DUF6124 family protein from Pseudomonas, possibly one domain of it: MYLPRQKNSSVRAGLSTEEALSNACEMLESAAVSAYDCTEYLEGSSRKQVMAVVQLFEMAQLLVEAALHRECPAA
Starting nanobody, numbered like the target sequentially from its first residue: EVQLVESGGGLVQAGESLRLSCAASGSSFRAFYMGWYRQPPGKQREGVAAIQRRGSTQYAESVKGRFAISKANAKNTVYLQMNSLRPEDTAVYYCKVFQGGTEYWGQGTQVTVSS

Computed backbone of the complex, before any changes:
Amino acid sequence: MYLPRQKNSSVRAGLSTEEALSNACEMLESAAVSAYDCTEYLEGSSRKQVMAVVQLFEMAQLLVEAALHRECPAA
Amino acid sequence: EVQLVESGGGLVQAGESLRLSCAASGSSFRAFYMGWYRQPPGKQREGVAAIQRRGSTQYAESVKGRFAISKANAKNTVYLQMNSLRPEDTAVYYCKVFQGGTEYWGQGTQVTVSS
Repeated sequence: MYLPRQKNSSVRAGLSTEEALSNACEMLESAAVSAYDCTEYLEGSSRKQVMAVVQLFEMAQLLVEAALHRECPAA
Repeated sequence: EVQLVESGGGLVQAGESLRLSCAASGSSFRAFYMGWYRQPPGKQREGVAAIQRRGSTQYAESVKGRFAISKANAKNTVYLQMNSLRPEDTAVYYCKVFQGGTEYWGQGTQVTVSS
């Protein structure tokens, strides 16, 4: 199925789909980096648990980037 | 899965510069965190500089203003420009990449700064 028109649905007032996805990507990266920085103060199973959380943020960011690329190839 | 190769180390005089490179190979290089660490003789490994995927950088206080981390995403390579080198910068320098829940380390490159 081909959809030639722009996807203009705002996630909320004042945001385009492109802006919402771009903002989400930025937030996920910041969260991942902040969580990873915390692992410097952790060891053992606690460190492994936080690293697993970092991986979830990492994966979520990749999914958002894929969605963003699909919606806005030049972005 | 991710393999890291450091290069650019060597022997230099105090006040000189070196540029380290860390080339990453693998099917997907999408690290959130790429950094340089060093282990001085007889001491623990310590963080030197890091760069995030979006380009934000962090530095150890002892190297601020002298070292600069950068990356070339098209080449899967991270760099450390080390200016105004001092004897206390003598160490084995390692790059680290965190990707996919795993930390990857290079083999290390020796930097020796003589007075």

The structures and the effects on binding described here are all computed, and no experiment has yet tested them.

What happens when two CDR2 glutamines become leucines, p.Gln52Leu and p.Gln58Leu? In the starting nanobody, Gln52 packs against the target's Val33, while Gln58 only grazes the target's Asp37.

The pair is expected to reduce affinity, so the starting design remains the parent sequence. Neither leucine is placed reliably in the model. One plausible reason is that leucine cannot offer Asp37 the polar partner that glutamine can.

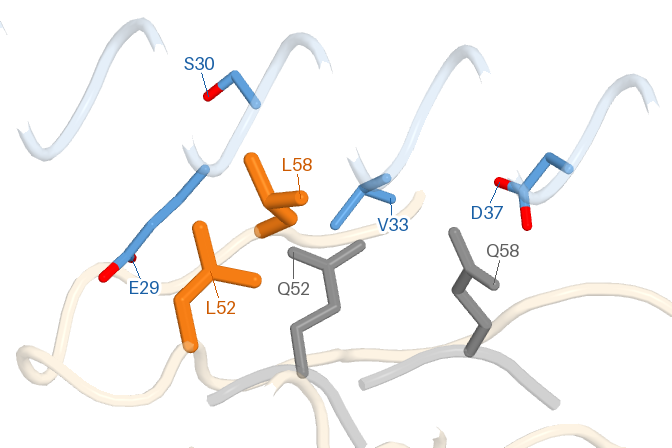
Close-up of p.Gln52Leu and p.Gln58Leu, with the old side chains gray, the new ones orange and target residues Glu29, Ser30, Val33 and Asp37 blue. Only one of the repeated predictions is pictured each time, with dashes for its possible hydrogen bonds; the text goes by what most predictions agree on, which may be fewer bonds.

Can CDR2 trade one positive charge for another? This round combines p.Arg53His with p.Gln58Lys. Arg53 forms a salt bridge with the target's Glu65; Gln58 lies at the edge of Asp37.

Affinity is expected to stay about the same, and the parent sequence is kept. His53 loses the salt bridge but makes a backbone hydrogen bond to Glu29, while Lys58 gains a salt bridge with Asp37. The new charge pair may offset the lost one.

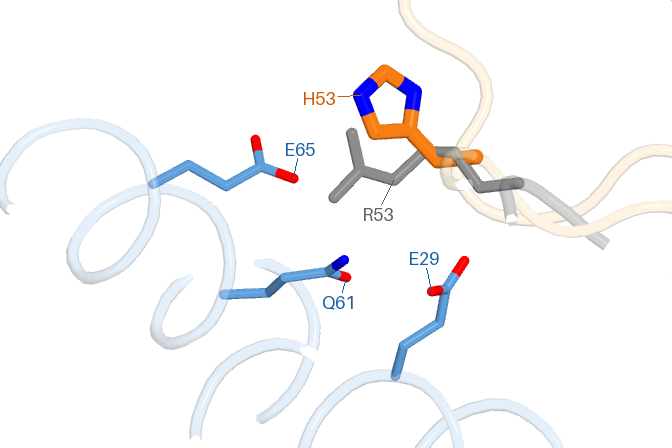
Close-up of p.Arg53His, with target residues Glu29, Gln61 and Glu65.

How much does the charge on Arg54 matter? The single substitution p.Arg54Asn tests it. This CDR2 arginine packs on the target's Glu29, forms a salt bridge with it and also reaches it through a backbone hydrogen bond.

Little change in affinity is expected, and the parent sequence stands. Asn54 keeps the backbone hydrogen bond but loses the salt bridge, which suggests that this charge contributes little on its own here.

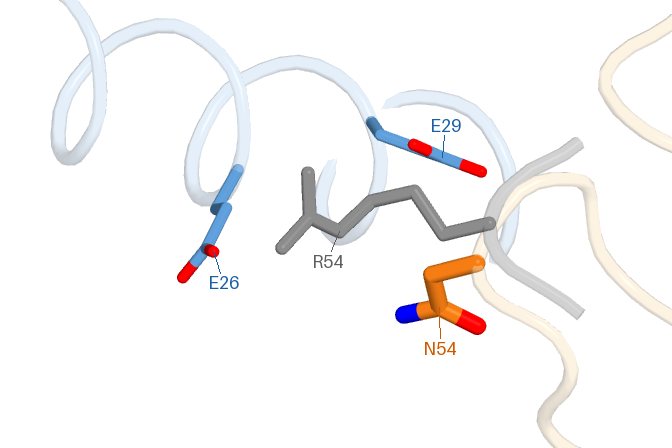
Close-up of p.Arg54Asn, with target residues Glu26 and Glu29.

Does the same asparagine behave differently beside a leucine? Here p.Gln52Leu joins p.Arg54Asn. The parent has Gln52 against Val33 and Arg54 bound to Glu29 by packing, a salt bridge and a backbone hydrogen bond.

Again, no real shift in affinity is expected, so neither substitution is carried forward. Leu52 still packs on Val33, and Asn54 keeps its packing and backbone hydrogen bond to Glu29. The binder's Phe32 also gains contact with the target's Val33, Tyr36 and Val54, perhaps making up for the missing charge.

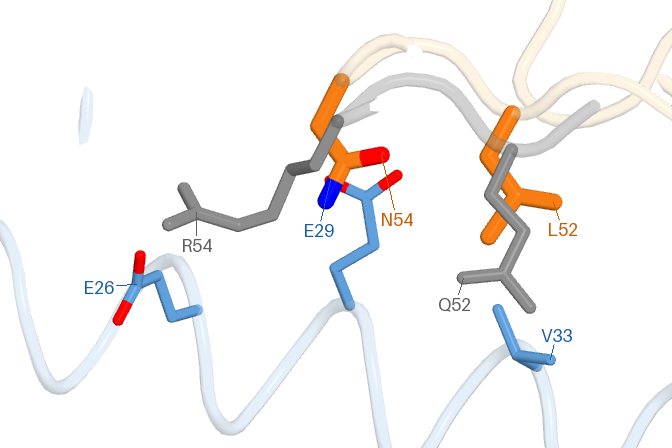
Close-up of p.Arg54Asn and p.Gln52Leu, with target residues Glu26, Glu29 and Val33.

What if CDR1 loses an aromatic ring while CDR2 loses a charge? The substitutions are p.Phe32Thr and p.Arg53Ile. Phe32 packs on the target's Ala32, Glu58 and Gln61, and Arg53 pairs with Glu65.

The model expects affinity to hold roughly level, and the parent sequence is unchanged. Neither new side chain has a dependable position, so the contacts do not explain why losing both groups appears to cost so little.

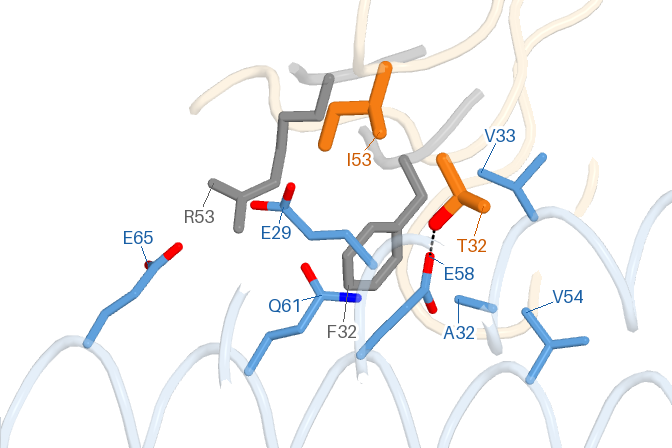
Close-up of p.Phe32Thr and p.Arg53Ile, with target residues Glu29, Ala32, Val33, Val54, Glu58, Gln61 and Glu65.

Can CDR3 take a lysine in place of a glycine and a serine in place of a glutamate? The round pairs p.Gly100Lys with p.Glu103Ser. Gly100 makes backbone hydrogen bonds to the target's Gln55 and Glu58. Glu103 hydrogen-bonds to Tyr36, packs on Tyr36 and Met51, and forms a salt bridge with Arg47.

The combination is expected to reduce affinity, and the parent sequence stays. The new residues cannot be placed with confidence. Serine is uncharged and cannot replace the salt bridge to Arg47, a likely part of the loss, though the lysine may contribute too.

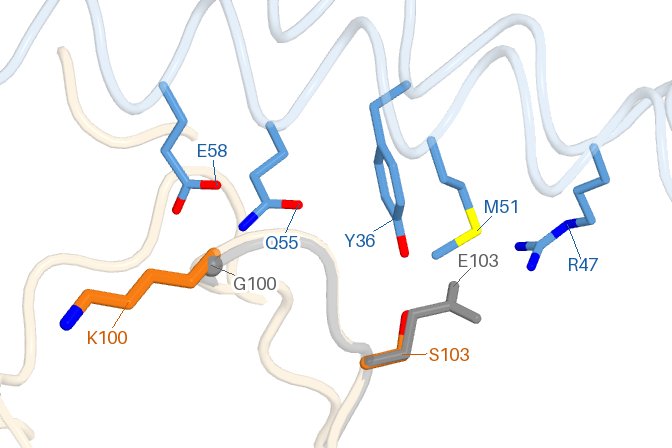
Close-up of p.Glu103Ser and p.Gly100Lys, the variant laid onto the earlier design's pose, with target residues Tyr36, Arg47, Met51, Gln55 and Glu58.

What does a smaller polar residue do at position 52? In p.Gln52Ser, a short hydroxyl side chain replaces the CDR2 glutamine that packs on Val33.

This substitution alone is expected to enhance affinity, and it joins the parent sequence. Ser52 hydrogen-bonds to and packs on Glu29, and the binder's Gln58 gains a hydrogen bond to Asp37. A small polar side chain probably suits this acidic edge better than the longer glutamine.

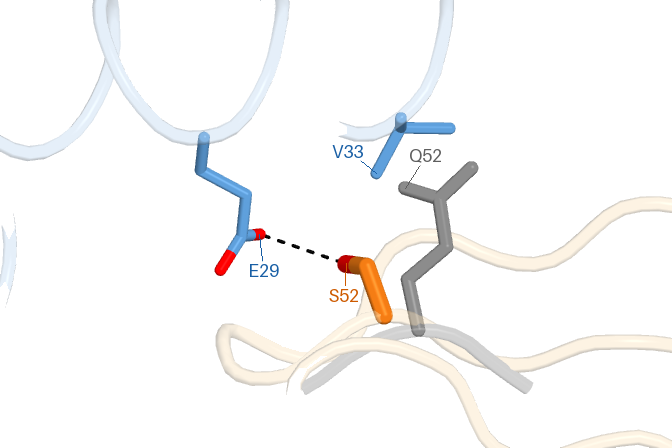
Close-up of p.Gln52Ser, with target residues Glu29 and Val33.

Are conservative swaps safe? Consider p.Phe32Leu with p.Arg54Lys. Phe32 now packs on the target's Ala32, Val54 and Glu58; Arg54 packs on Cys25 and Glu29 and makes a backbone hydrogen bond to Glu29.

A drop in affinity is expected, and both are left behind. Leu32 touches Ala32 and Val33, and Lys54 keeps its Glu29 contacts. Nearby, Ser52 loses its hydrogen bond to Glu29, and Arg53 exchanges its salt bridge with Glu65 for a hydrogen bond to Gln61. Those lost polar contacts may account for the decline, but the pair does not show which substitution is responsible.

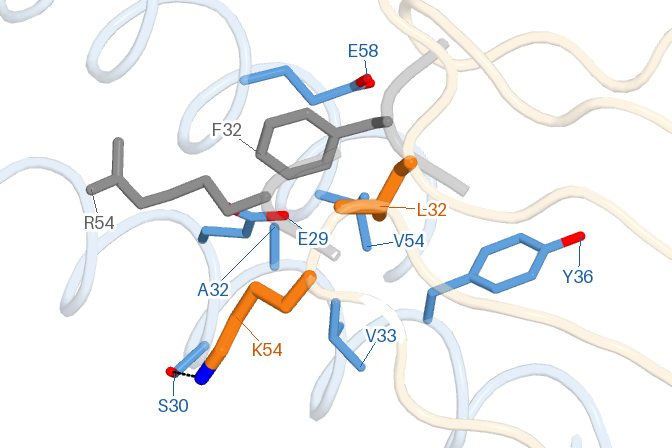
Close-up of p.Phe32Leu and p.Arg54Lys, with target residues Glu29, Ser30, Ala32, Val33, Tyr36, Val54 and Glu58.

Could bulkier, less polar side chains serve the end of CDR3? This round introduces p.Gly101Tyr and p.Glu103Ile. Gly101 has only slight contact with Met51, Gln55 and Glu58, whereas Glu103 holds Tyr36, Met51 and, through its charge, Arg47.

Affinity is expected to fall sharply, leaving the parent sequence in place. Neither replacement settles into a trustworthy position. Isoleucine has no charge to offer Arg47, and tyrosine may be too large where glycine sits; the two effects cannot be separated.

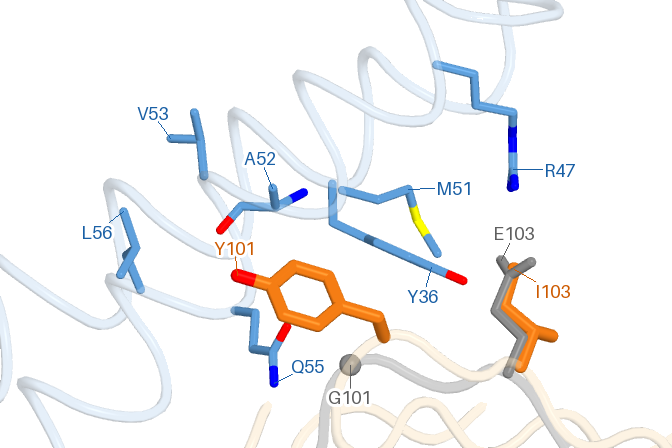
Close-up of p.Glu103Ile and p.Gly101Tyr, the variant laid onto the earlier design's pose, with target residues Tyr36, Arg47, Met51, Ala52, Val53, Gln55 and Leu56.

How do an acid in CDR2 and an aromatic ring in CDR3 fare together? The substitutions are p.Ser52Glu and p.Gly100Tyr. Ser52 hydrogen-bonds to and packs on Glu29, and Gly100 makes a backbone hydrogen bond to Glu58.

Together they are expected to reduce affinity, and the parent sequence does not change. Both new side chains are poorly defined in the model. A glutamate at 52 would probably be repelled by Glu29, but tyrosine's share remains unknown.

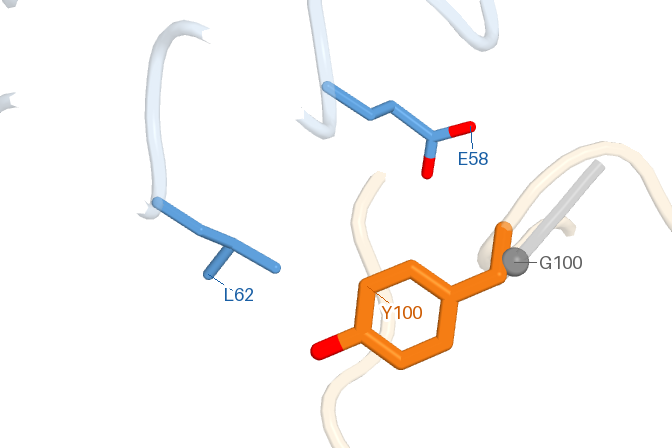
Close-up of p.Gly100Tyr, with target residues Glu58 and Leu62.

What follows if both CDR2 arginines go at once, through p.Arg53Asp and p.Arg54Ile? Arg53 forms a salt bridge with Glu65, while Arg54 packs on Cys25 and Glu29 and has a backbone hydrogen bond to Glu29.

The double substitution is expected to reduce affinity, so both arginines stay. No reliable placement emerges for either newcomer. Aspartate turns an attraction to Glu65 into a likely repulsion, though isoleucine may also play a part.

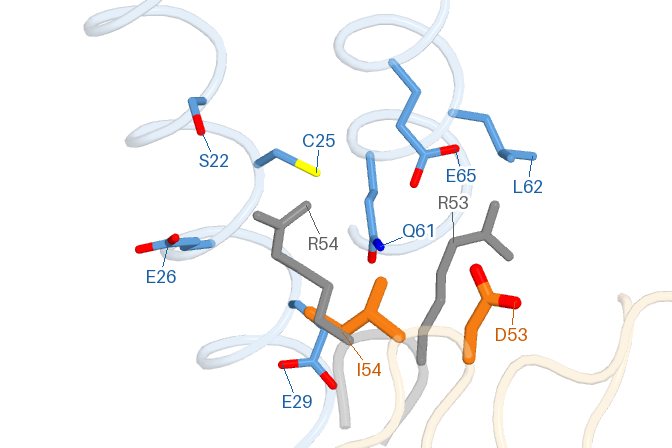
Close-up of p.Arg54Ile and p.Arg53Asp, with target residues Ser22, Cys25, Glu26, Glu29, Gln61, Leu62 and Glu65.

Would a large aromatic in CDR1 and a branched residue in CDR3 help or hinder? The pair is p.Arg30Trp and p.Gly101Val. Arg30 makes a salt bridge with Glu65; Gly101 lies lightly against Met51, Gln55 and Glu58.

A steep loss of affinity is expected, and the parent sequence persists. The model gives no firm position for either side chain. Tryptophan cannot form the salt bridge that arginine makes, but valine could be equally to blame.

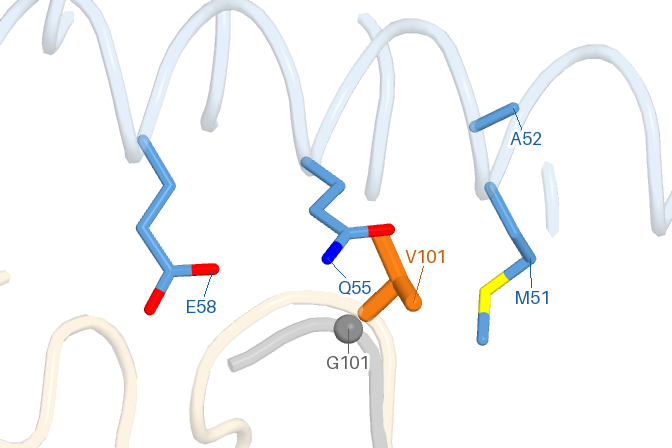
Close-up of p.Gly101Val, the variant laid onto the earlier design's pose, with target residues Met51, Ala52, Gln55 and Glu58.

Can Lys96 become greasy while Arg53 becomes histidine? In p.Arg53His with p.Lys96Ile, the parent's Arg53 pairs with Glu65, and its CDR3 Lys96 hydrogen-bonds to and packs on Tyr36.

This round is expected to reduce affinity greatly, and neither substitution is adopted. Both new residues lack a confident position. Isoleucine cannot hydrogen-bond to Tyr36 through its side chain. Since histidine at 53 is tolerated alongside p.Gln58Lys, the lysine's loss is a reasonable suspect, but not a proven one.

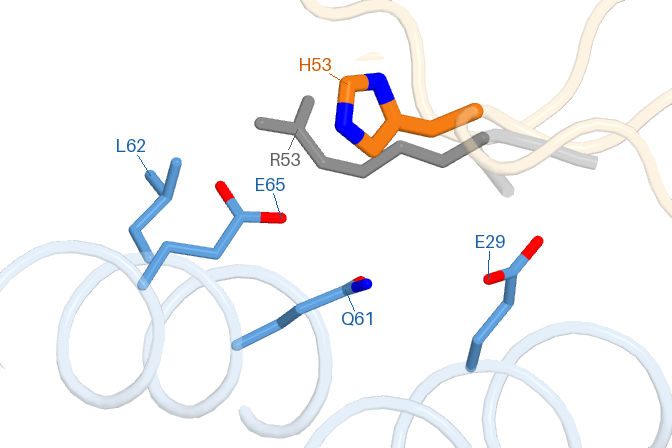
Close-up of p.Arg53His, with target residues Glu29, Gln61, Leu62 and Glu65.

What becomes of the interface when two phenylalanines shrink, as in p.Phe32Leu with p.Phe98Thr? Phe32 packs on Ala32, Val54 and Glu58, and the CDR3 residue Phe98 packs on Tyr36, Met51 and Val54.

Affinity is expected to decline, and the parent sequence remains. Leu32 rests on Ala32, Val33 and Glu58. Thr98 hydrogen-bonds to and packs on Tyr36 but loses Met51 and Val54, while the binder's Tyr33 gains a hydrogen bond to Asp37. The lost nonpolar contact probably outweighs these polar gains.

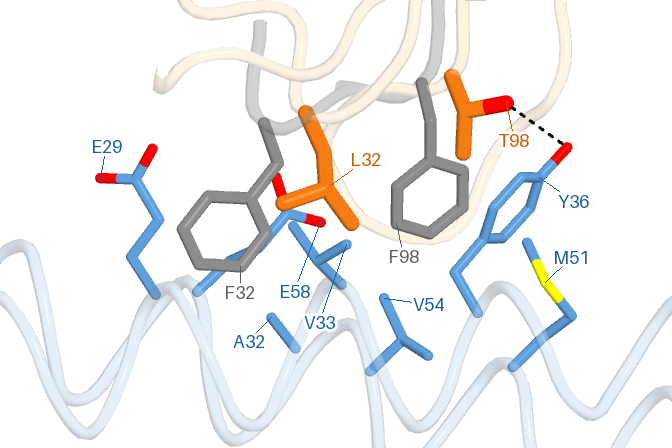
Close-up of p.Phe32Leu and p.Phe98Thr, with target residues Glu29, Ala32, Val33, Tyr36, Met51, Val54 and Glu58.

What if CDR3 moves its greasy side chain from one position to another? The substitutions p.Phe98Glu and p.Gly100Leu do this. Phe98 packs on Tyr36, Met51 and Val54; Gly100 offers a backbone hydrogen bond to Glu58.

The pair is expected to enhance affinity by a wide margin, and both enter the parent sequence. Leu100 has backbone hydrogen bonds to Gln55 and Glu58 and packs on Glu58 and Met59. Glu98 still packs on Tyr36, although it sits near the like-charged Glu58. Phe32 gives up Ala32 for Leu62. Leucine's added nonpolar contact is a likely source of the gain, but the two substitutions are not tested apart.

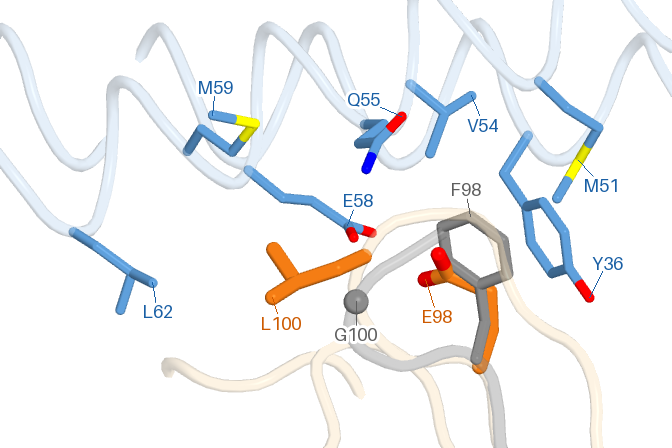
Close-up of p.Phe98Glu and p.Gly100Leu, with target residues Tyr36, Met51, Val54, Gln55, Glu58, Met59 and Leu62.

Does a residue at the margin of CDR2 matter? The lone substitution is p.Ser56Asn, at a serine that makes only slight contact with Glu29.

Affinity is expected to drop heavily, so Ser56 stays. Asn56 has the same slight contact with Glu29 as before, so the contacts leave the size of this loss unexplained.

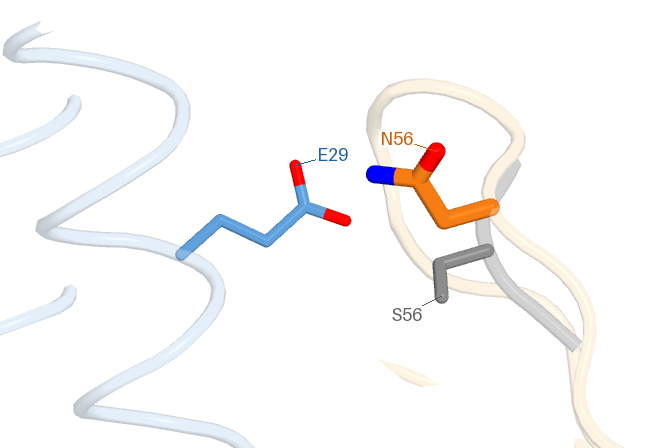
Close-up of p.Ser56Asn, with target residue Glu29.

Can CDR1 work with two smaller nonpolar side chains? This round applies p.Phe32Leu and p.Tyr33Val. Phe32 packs on Glu58, Gln61 and Leu62, and Tyr33 packs on Tyr36.

Together they are expected to enhance affinity, and both are carried forward. Leu32 packs on Ala32, Val33 and Glu58, while Val33 of the binder keeps contact with Tyr36. Arg30 gains a hydrogen bond to Gln61 and a salt bridge with Glu65. Ser52 shifts from Glu29 to the target's Val33, and Arg53 loses a backbone hydrogen bond to Glu29. The contacts gained by Arg30 may outweigh those losses.

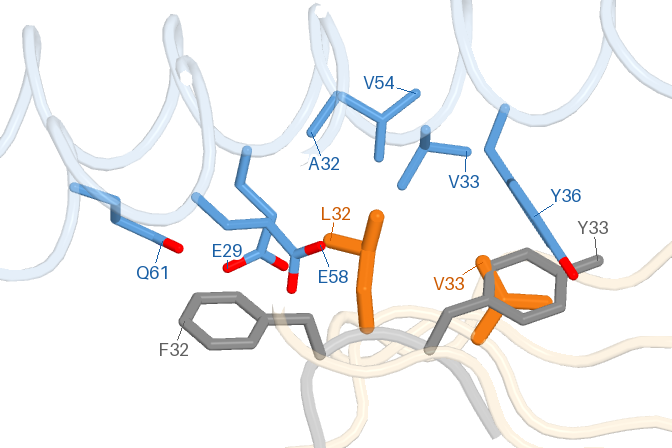
Close-up of p.Phe32Leu and p.Tyr33Val, with target residues Glu29, Ala32, Val33, Tyr36, Val54, Glu58 and Gln61.

How does a charge at 32 combine with a trimmed side chain at 53? The substitutions are p.Leu32Lys and p.Arg53Ala. Leu32 packs on Ala32, Val33 and Glu58. Arg53 packs on Glu29, forms salt bridges with Glu29 and Glu58, and hydrogen-bonds to Gln61.

A severe loss of affinity is expected, and the parent sequence is retained. Neither new side chain is modelled with confidence. Alanine cannot supply arginine's charge to the two glutamates, a probable cost, while lysine's effect is not isolated.

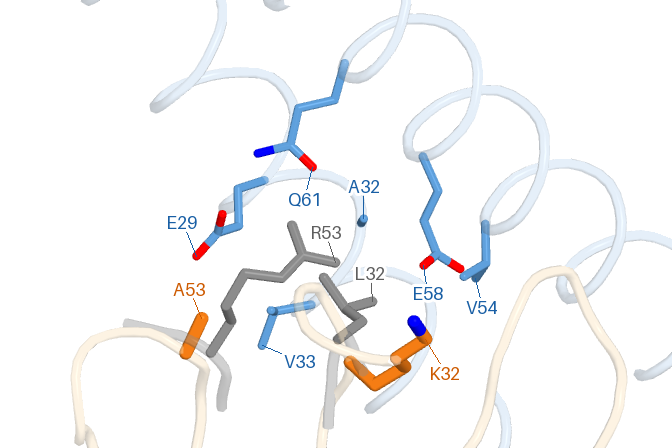
Close-up of p.Leu32Lys and p.Arg53Ala, the variant laid onto the earlier design's pose, with target residues Glu29, Ala32, Val33, Val54, Glu58 and Gln61.

The best design overall carries p.Phe32Leu, p.Tyr33Val, p.Gln52Ser, p.Phe98Glu and p.Gly100Leu, and its predicted affinity is far above the starting nanobody's: EVQLVESGGGLVQAGESLRLSCAASGSSFRALVMGWYRQPPGKQREGVAAISRRGSTQYAESVKGRFAISKANAKNTVYLQMNSLRPEDTAVYYCKVEQLGTEYWGQGTQVTVSS

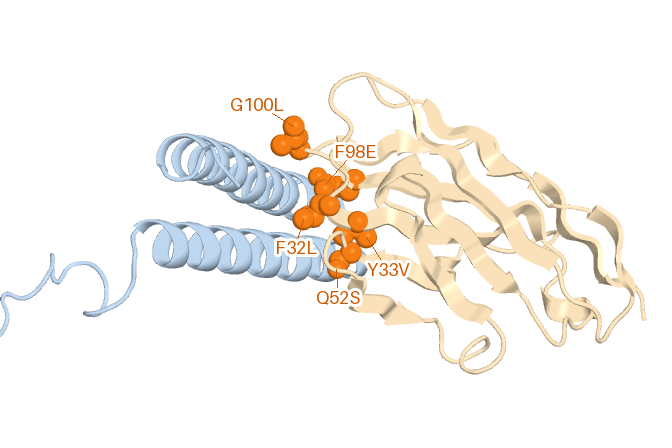
The whole final complex, with the target pale blue, the binder pale orange and the side chains that differ from the start shown as orange spheres.

What, then, does this target want from a binder? The predictions favor positive charge facing its acidic residues: Arg30 toward Glu65, and Arg53 toward Glu29 and Glu58. Arg53 has some early tolerance for change, but losing it accompanies poor results later. Position 54 is more forgiving, since asparagine alone changes little. Position 52 favors a small polar serine, and Ser56 is best left alone.

In CDR1, modest nonpolar residues at 32 and 33 suit the surface around the target's Ala32, Val33 and Tyr36, though leucine at 32 succeeds only in some combinations. In CDR3, leucine at 100 with glutamate at 98 is the strongest pairing, while lysine or tyrosine at 100 appears only in losing pairs. Lys96 and Glu103 seem worth keeping for Tyr36, with Glu103 also answering Arg47. Gly101 is best kept small. The patterns to avoid are added acid near Glu29 or Glu65, bulk at 101 and the loss of Glu103's charge, all judged from paired substitutions and therefore still provisional.